Designing a minibinder against lysozyme

The target was a lysozyme from Pseudomonadota, with the sequence: MLPEKLLQLARRFEGLSLVPYICPAGVPTIGYGHTGRDVPAMGRIDRETAEAFLYIDMARAFVGAGKASPVLWTDEMKHAAIADFCFNLGVGRYRTSTLRRKGVDKGNWPRAAKELRRWVWGGGRRLPGLVRRREAEVALLLGNPAGGDSRSGGRQDG

The starting design was a 66-residue minibinder: MTKEEQKEAAHRLLFNFVREEVGSERAEKLRGVFKPLADDIKAKGLVEIADFLHRAFLEETKRRGL

Backbone model:
Amino acid sequence: MLPEKLLQLARRFEGLSLVPYICPAGVPTIGYGHTGRDVPAMGRIDRETAEAFLYIDMARAFVGAGKASPVLWTDEMKHAAIADFCFNLGVGRYRTSTLRRKGVDKGNWPRAAKELRRWVWGGGRRLPGLVRRREAEVALLLGNPAGGDSRSGGRQDG
Amino acid sequence: MTKEEQKEAAHRLLFNFVREEVGSERAEKLRGVFKPLADDIKAKGLVEIADFLHRAFLEETKRRGL
């Protein structure tokens, strides 16, 4: 079963459309950020189908991340963080990245968090939505709670 | 899209994922595992069926060294 936190993260950042639309990058899209040849030109899907597309898309990203970085199979939340990155930006970009080679594959999670935070550019601009998504991935990667336990410096810069 | 068309799109998406992971011959051998489950999505929901197939696929590929 895929981690629920991966699905929650994807729903949060992709949003839901039950009808096809063209995303800002010019790609036909439906559901929770689902793209590909099976996106209909017209019509609608129901929410159950949007959830199924999300689950299959996240399963593909989860497997792709795990194949690229076998260490992730030992830590479900770190695996989920990298799976979201792979879904959002592509497993190809992950495979060739310093995020993979110098962070994840070395078990260097502070470095992996630093590398994740660099992936915030689209169309030559730093995008606040990508910044927020990378920070959510970093939180999942490091196991950081959102609140109380960080009063004395729980979250480190880096 | 009709509900049947949506089911077929989900089945095609899942089969294409499996084919990309294990190749066409092995994907056809696995078709019998996931097709009956996908046909019953009303009873269990498509998300739960996809999760079961994903987990079974990963375990089978590890067992076979794929």
């Amino acid at each position: 079963m895929l981690p629920e936190k991966l699905l929650q993260l994807a729903r949060r950042f992709e949003g839901l459309s039950l009808v096809p639309y063209i995303c800002p990058a010019g790609v036909p899209t439906i559901g929770y950020g689902h793209t590909g040849r099976d996106v209909p030109a017209m019509g609608r899907i129901d929410r159950e189908t949007a959830e199924a597309f999300l689950y299959i898309d996240m399963a593909r990203a989860f497997v792709g991340a795990g194949k690229a970085s076998p260490v992730l199979w030992t830590d479900e939340m770190k695996h989920a963080a990298i799976a979201d990155f792979c879904f959002n930006l592509g497993v190809g970009r992950y495979r060739t990245s310093t995020l993979r080679r110098k962070g994840v594959d070395k078990g260097n999670w502070p470095r992996a968090a630093k590398e994740l935070r660099r992936w915030v550019w689209g169309g030559g601009r730093r995008l606040p939505g990508l910044v927020r998504r990378r920070e959510a991935e970093v939180a999942l990667l490091l196991g950081n709670p959102a609140g109380g336990d960080s009063r004395s410096g729980g979250r480190q810069d880096g | 899209m009709t509900k049947e068309e949506q089911k077929e799109a989900a089945h095609r998406l899942l089969f294409n994922f499996v084919r990309e992971e294990v190749g066409s011959e092995r994907a056809e051998k696995l078709r019998g595992v996931f097709k009956p489950l996908a046909d019953d999505i009303k009873a269990k929901g498509l998300v739960e069926i996809a999760d079961f197939l994903h987990r079974a696929f990963l375990e089978e590929t590890k067992r076979r060294g794929l």

Every structure and binding outcome described here was computed, and none was measured.

In round 1, the M1A variant was predicted to lose a great deal of strength against the starting design. The binder's M1, in its opening loop, had rested against target P40 and formed a backbone-to-backbone hydrogen bond with target R44. The variant could not be placed reliably on the target. Alanine can make the same backbone bond, so lost side-chain packing was the likelier cause. M1 stayed.

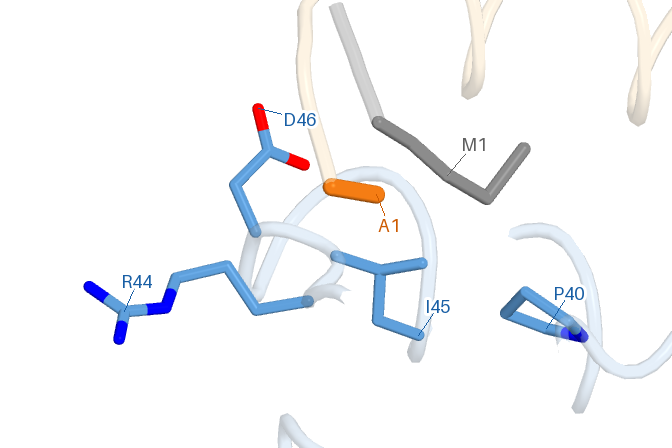
M1A overlaid on the earlier pose, with the old side chain gray, the new one orange, and target P40, R44, I45 and D46 blue. Dashes in these pictures mark polar contacts in a single prediction; some don't hold up in repeat predictions, and the text doesn't count them.

In round 2, L13F+K62E produced much weaker predicted binding. In the binder's first helix, L13 had nestled among target H34, F53 and I56, while K62 in its third helix had only grazed target W73. No dependable arrangement emerged for the variant, and it was dropped. Phenylalanine may have been too bulky, but the charge reversal could also have contributed.

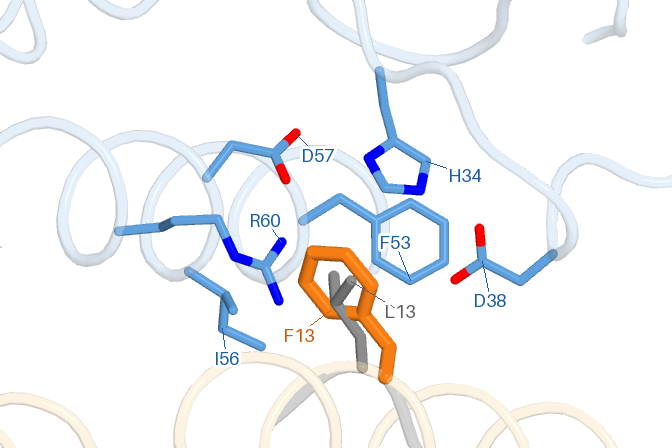
L13F overlaid on the earlier pose, near target H34, F53 and I56.

The thing to know about A10V, in round 3, is that it strengthened the modelled interaction. In the first helix, A10 had touched target F53, whereas valine reached both A52 and F53, and the binder shifted position. A slightly larger nonpolar group probably filled this hydrophobic patch more fully. A10V was carried forward.

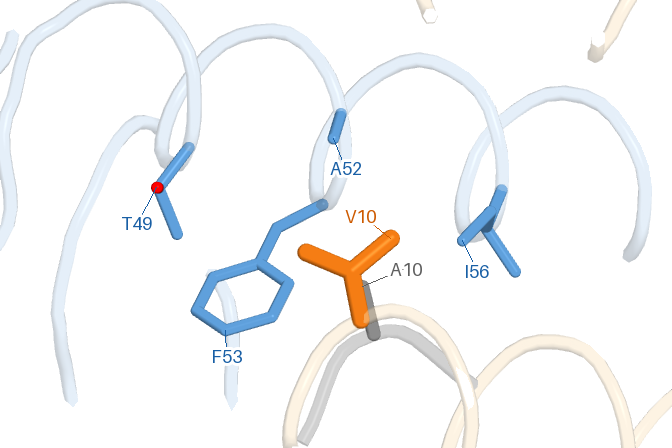
A10V beside target T49, A52, F53 and I56.

Round 4 compared V47W+R64L with the best design so far, and its predicted binding was worse. Both positions lay in the third helix. V47 had contacted the target's M1, while tryptophan lay against target Y55 instead. Position 64 had no lasting contact in either form. The large ring may have fitted poorly, though its effect was not isolated. Neither substitution was kept.

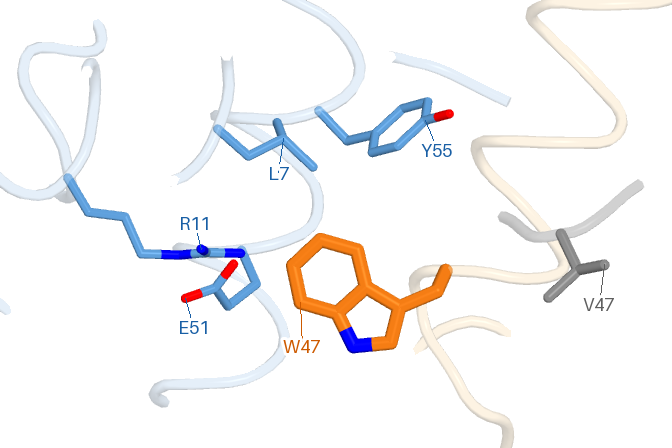
V47W near target L7, R11, E51 and Y55, with the old binder overlaid on the new pose.

In round 5, the K3E+E20K variant lost much of the predicted strength of the best design so far. In the first helix, K3 had formed salt bridges with target D46 and E48, and E20 with target R60. The variant had no trustworthy placement and was discarded. Each reversal would turn attraction into repulsion, so either or both could explain the loss.

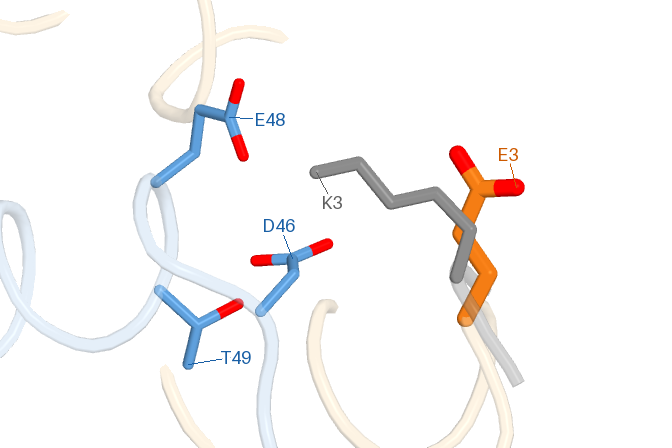
K3E beside target D46, E48 and T49.

What F17G+D51A produced in round 6 was weaker computed binding. The first-helix F17 had covered target I56, A59, R60 and V63, but glycine merely brushed R60. In the third helix, position 51 traded a faint contact with the target's M1 for packing against target Y55, and binder L46 and V47 gained contacts with target E48 and E51, respectively. Losing the ring for a residue that destabilizes helices plausibly outweighed those gains. The pair was dropped.

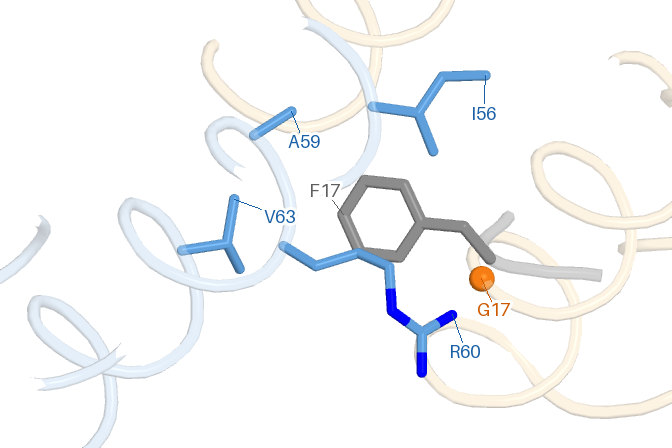
F17G facing target I56, A59, R60 and V63.

In round 7, N16D left the predicted interaction about where it was. The first-helix N16 had no regular partner, whereas aspartate formed a salt bridge with target R37. The binder's R12 also came close to R37, and repulsion between the arginines may have offset the benefit. The best design so far was unchanged.

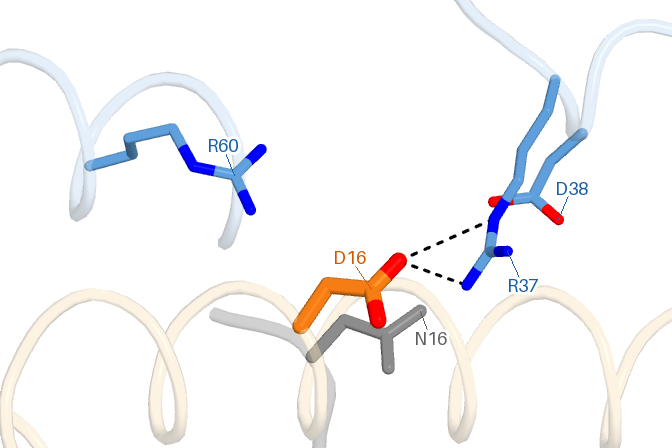
N16D near target R37, D38 and R60.

Round 8 set N16D+H54L against the best design so far, and its modelled binding was better. The binder shifted, and D16 now only skimmed target R60. In the third helix, H54 had leaned on target W73, while leucine settled against the target's M1 and Y55. Binder L46 gained packing and a backbone hydrogen bond with target E48, and binder V47 met target E51. Since N16D alone had made little difference, the gain probably depended on leucine suiting these nonpolar surfaces. Both substitutions were kept.

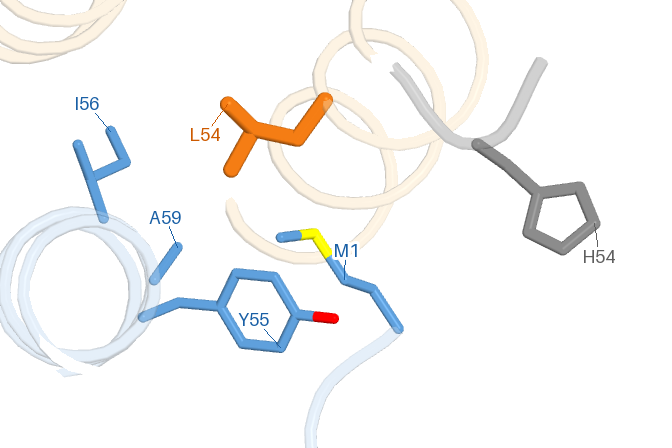
H54L among target M1, Y55, I56 and A59, with the old binder overlaid on the new pose.

In round 9, the A43I+L58V variant gained predicted strength over the best design so far. Within the third helix, A43 had lacked a stable contact, but isoleucine reached target E48. Position 58 moved from the target's M1 and V63 to its W73. Binder D51, L54 and T61 picked up target M1, L2 and W73, respectively, while the contacts just gained by L46 and V47 disappeared. The helix may have seated better as a whole, and both substitutions went forward.

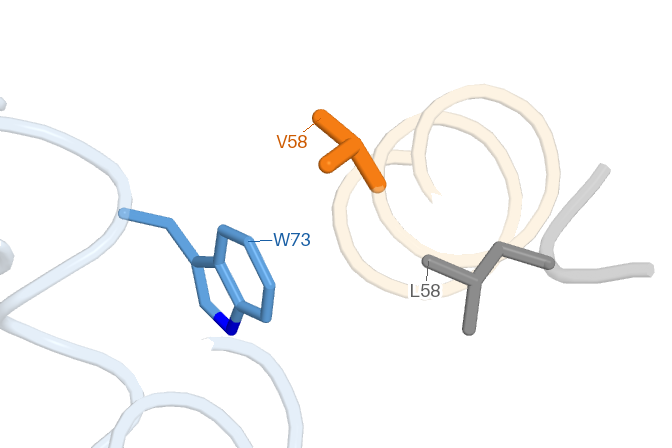
L58V beside target W73, with the old binder overlaid on the new pose.

In round 10, F15M+F57I+T61S produced tighter predicted binding. Position 15, in the first helix, had no consistent target contact before or after. In the third helix, position 57 still touched target V63 and position 61 still touched target W73. These unchanged contacts did not explain the gain. All three substitutions were retained.

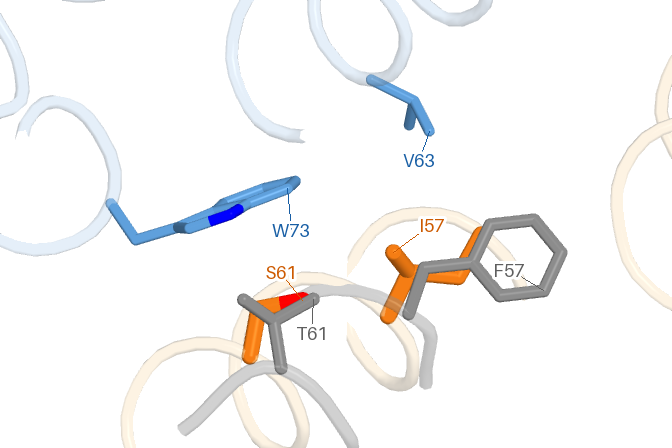
F57I+T61S near target V63 and W73.

The point about A9D+I43V, in round 11, is that it left modelled binding much the same. The first-helix A9 had touched target D38 and F53. Aspartate contacted target M42 and F53 but brought its negative charge near D38, while position 43 stayed against target E48. The binder's M1 moved from target P40 to M42 and G43, and its L66 reached target T74. Target R37 lost both its bridge to binder D16 and its unfavorable neighbor, binder R12. Gains and losses may have cancelled, and the pair was not adopted.

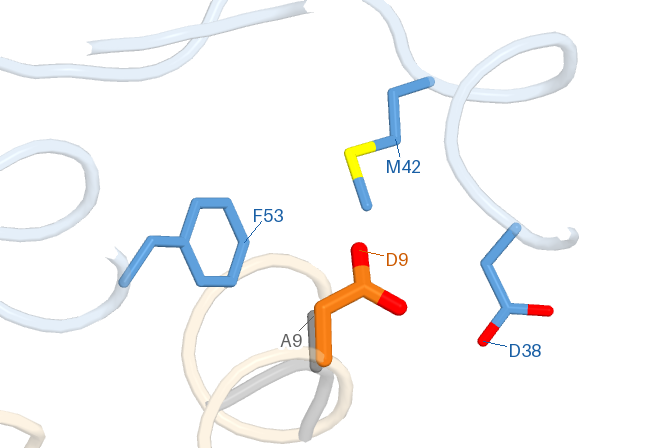
A9D beside target D38, M42 and F53.

Round 12 weighed L14F+E21K+I57L against the best design so far, and its computed binding was far worse. In the first helix, position 14 still made only glancing contact with target I56, but E21K removed a salt bridge to target K67. Leucine at 57 kept target V63 and added W73. Binder L13 gained target R60, and binder A50 lost target I56. A positive charge facing K67 was the most evident suspect, although the substitutions were not separated. None was kept.

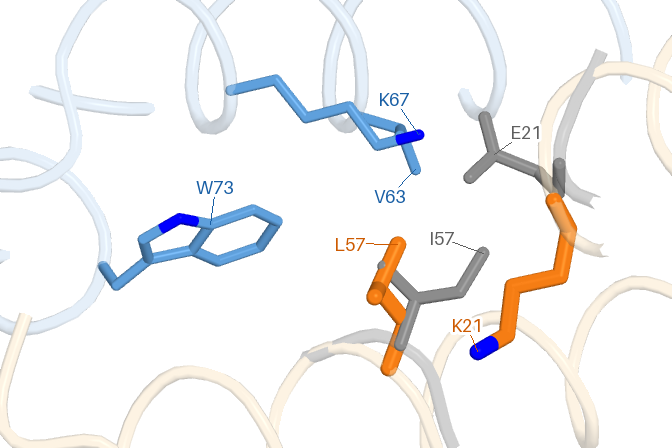
E21K+I57L near target V63, K67 and W73.

In round 13, the K62A variant roughly kept the predicted strength of the best design so far. K62 had lain against target W73, whereas alanine scarcely reached target W73 and T74. Binder I57 gained contact with W73, and binder L54 lost the target's M1. The lysine's packing thus seemed dispensable, but with no gain from the change, K62 stayed.

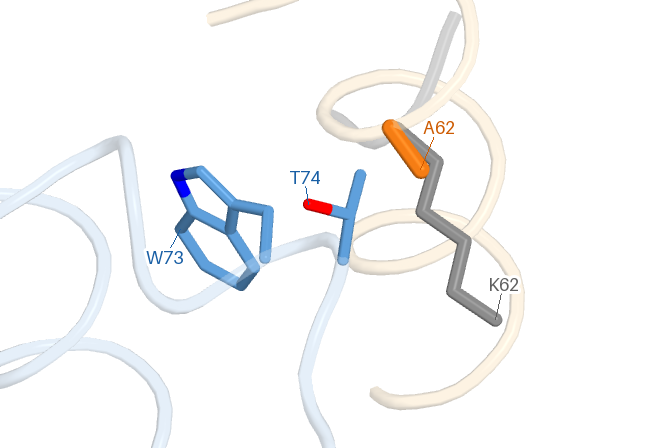
K62A beside target W73 and T74.

What L13T+S61A produced in round 14 was essentially unaltered predicted binding. Threonine preserved leucine's contacts with target H34, F53 and I56, and alanine preserved serine's with target W73. The binder's M1 slid from target P40 to M42 and G43, and its I43 gained target T49. Binder A9 and R12 drew away from target D38 and R37, respectively. Both substituted sites apparently tolerated a smaller side chain, but the pair was not taken forward.

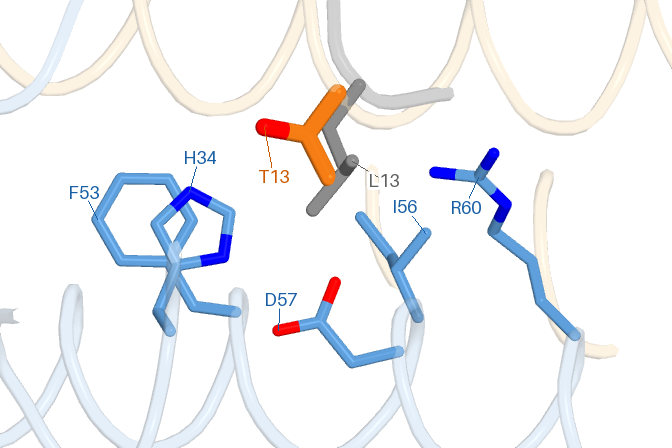
L13T among target H34, F53, I56, D57 and R60.

In round 15, H11F+V47I strengthened the predicted interaction. Position 11, in the first helix, had no persistent contact in either form. V47 by then touched target A52 and Y55, and isoleucine added E51. Binder R12, L14 and I43 gained packing with target R37, I56 and T49, respectively, although binder K3 lost its bridge to target E48 and binder A50 lost target I56. A modest enlargement at 47 may have fitted where tryptophan had not, but an indirect effect of H11F remained possible. Both were kept.

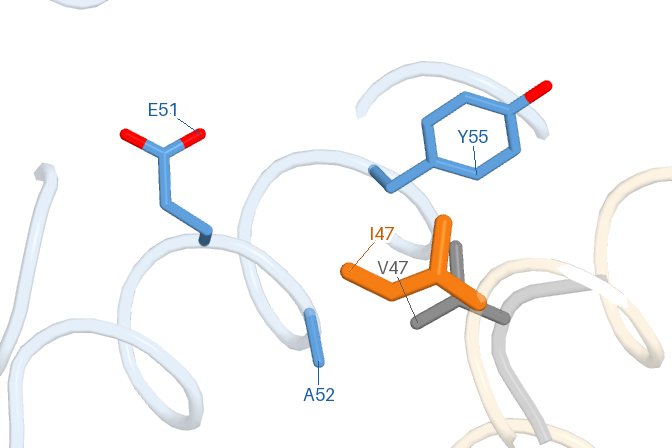
V47I against target E51, A52 and Y55.

Round 16 compared D16Y+E21R with the best design so far, and its predicted binding was far worse. D16 and E21 had formed salt bridges with target R37 and K67, respectively, and the variant could not be docked with confidence. Neither new side chain could preserve its bridge, and tyrosine added bulk. As in round 12, a positive residue at 21 may have repelled K67. The pair was discarded.

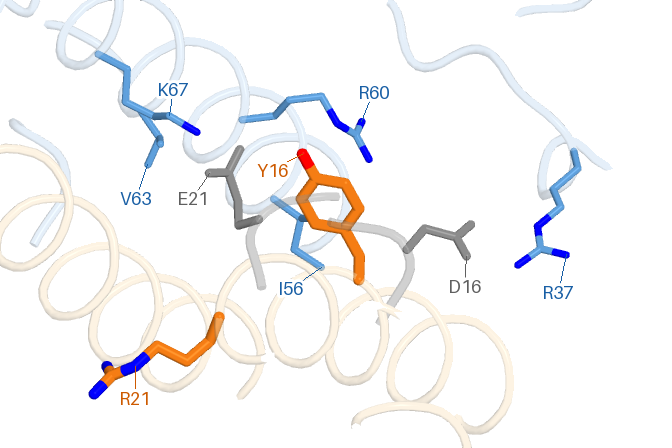
D16Y+E21R overlaid on the earlier pose, near target R37, R60 and K67.

In round 17, the Q6L+E20D+E21Q variant held about the same modelled strength as the best design so far. In the first helix, leucine kept Q6's packing against target I45 and T49 but gave up its hydrogen bonds to T49 and the target's D46 backbone. D20 still bridged to target R60, and Q21 replaced the bridge to target K67 with a hydrogen bond. The binder's M1 again moved from target P40 to M42 and G43, and its A9 lost target D38. Position 21 therefore seemed not to require a negative charge. These substitutions were not adopted.

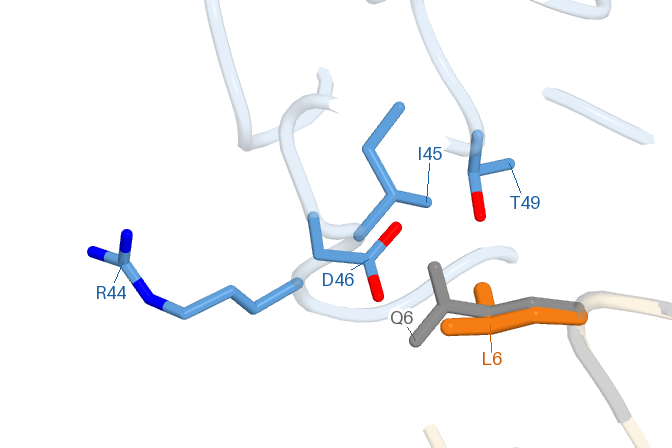
Q6L beside target R44, I45, D46 and T49.

The best design overall came from round 15 and was predicted to bind far better than the start, with a confidently modelled interface. It carried A10V+H11F+F15M+N16D+A43I+V47I+H54L+F57I+L58V+T61S.

Its sequence was: MTKEEQKEAVFRLLMDFVREEVGSERAEKLRGVFKPLADDIKIKGLIEIADFLLRAIVEESKRRGL

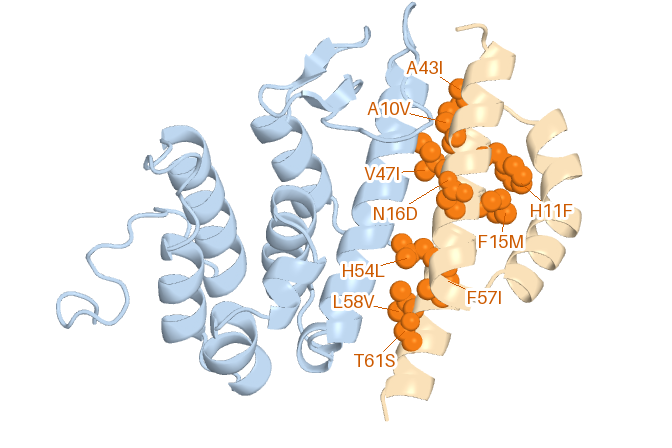
The whole final complex, with the target pale blue, the binder pale orange, and side chains that differ from the start as orange spheres.

The predictions favored a binder that laid its first and third helices across the target's nonpolar surface. On the first, V10 and L13 covered the region around target F53, and the ring of F17 covered target A59, R60 and V63. Valine outperformed alanine at 10, the only gain from a lone substitution. On the third, the favored side chains were medium-sized and aliphatic: I43 by target E48 and T49, I47 and L54 around target Y55, I57 by target V63, and V58 by target W73. These arrived in combinations, so their individual worth was less certain.

Around that core, the predictions favored methionine at binder position 1 and complementary charges, with binder K3 facing target D46, and binder D16, E20 and E21 facing target R37, R60 and K67. Aspartate at 20 and glutamine at 21 were tolerated, and the bridge from 16 brought no clear gain alone. The models argued against trimming the binder's M1 to alanine. On the evidence of combined substitutions, they also argued against glycine at 17, large aromatics at 13 or 47, a negative charge at 3, and a positive charge at 20 or 21.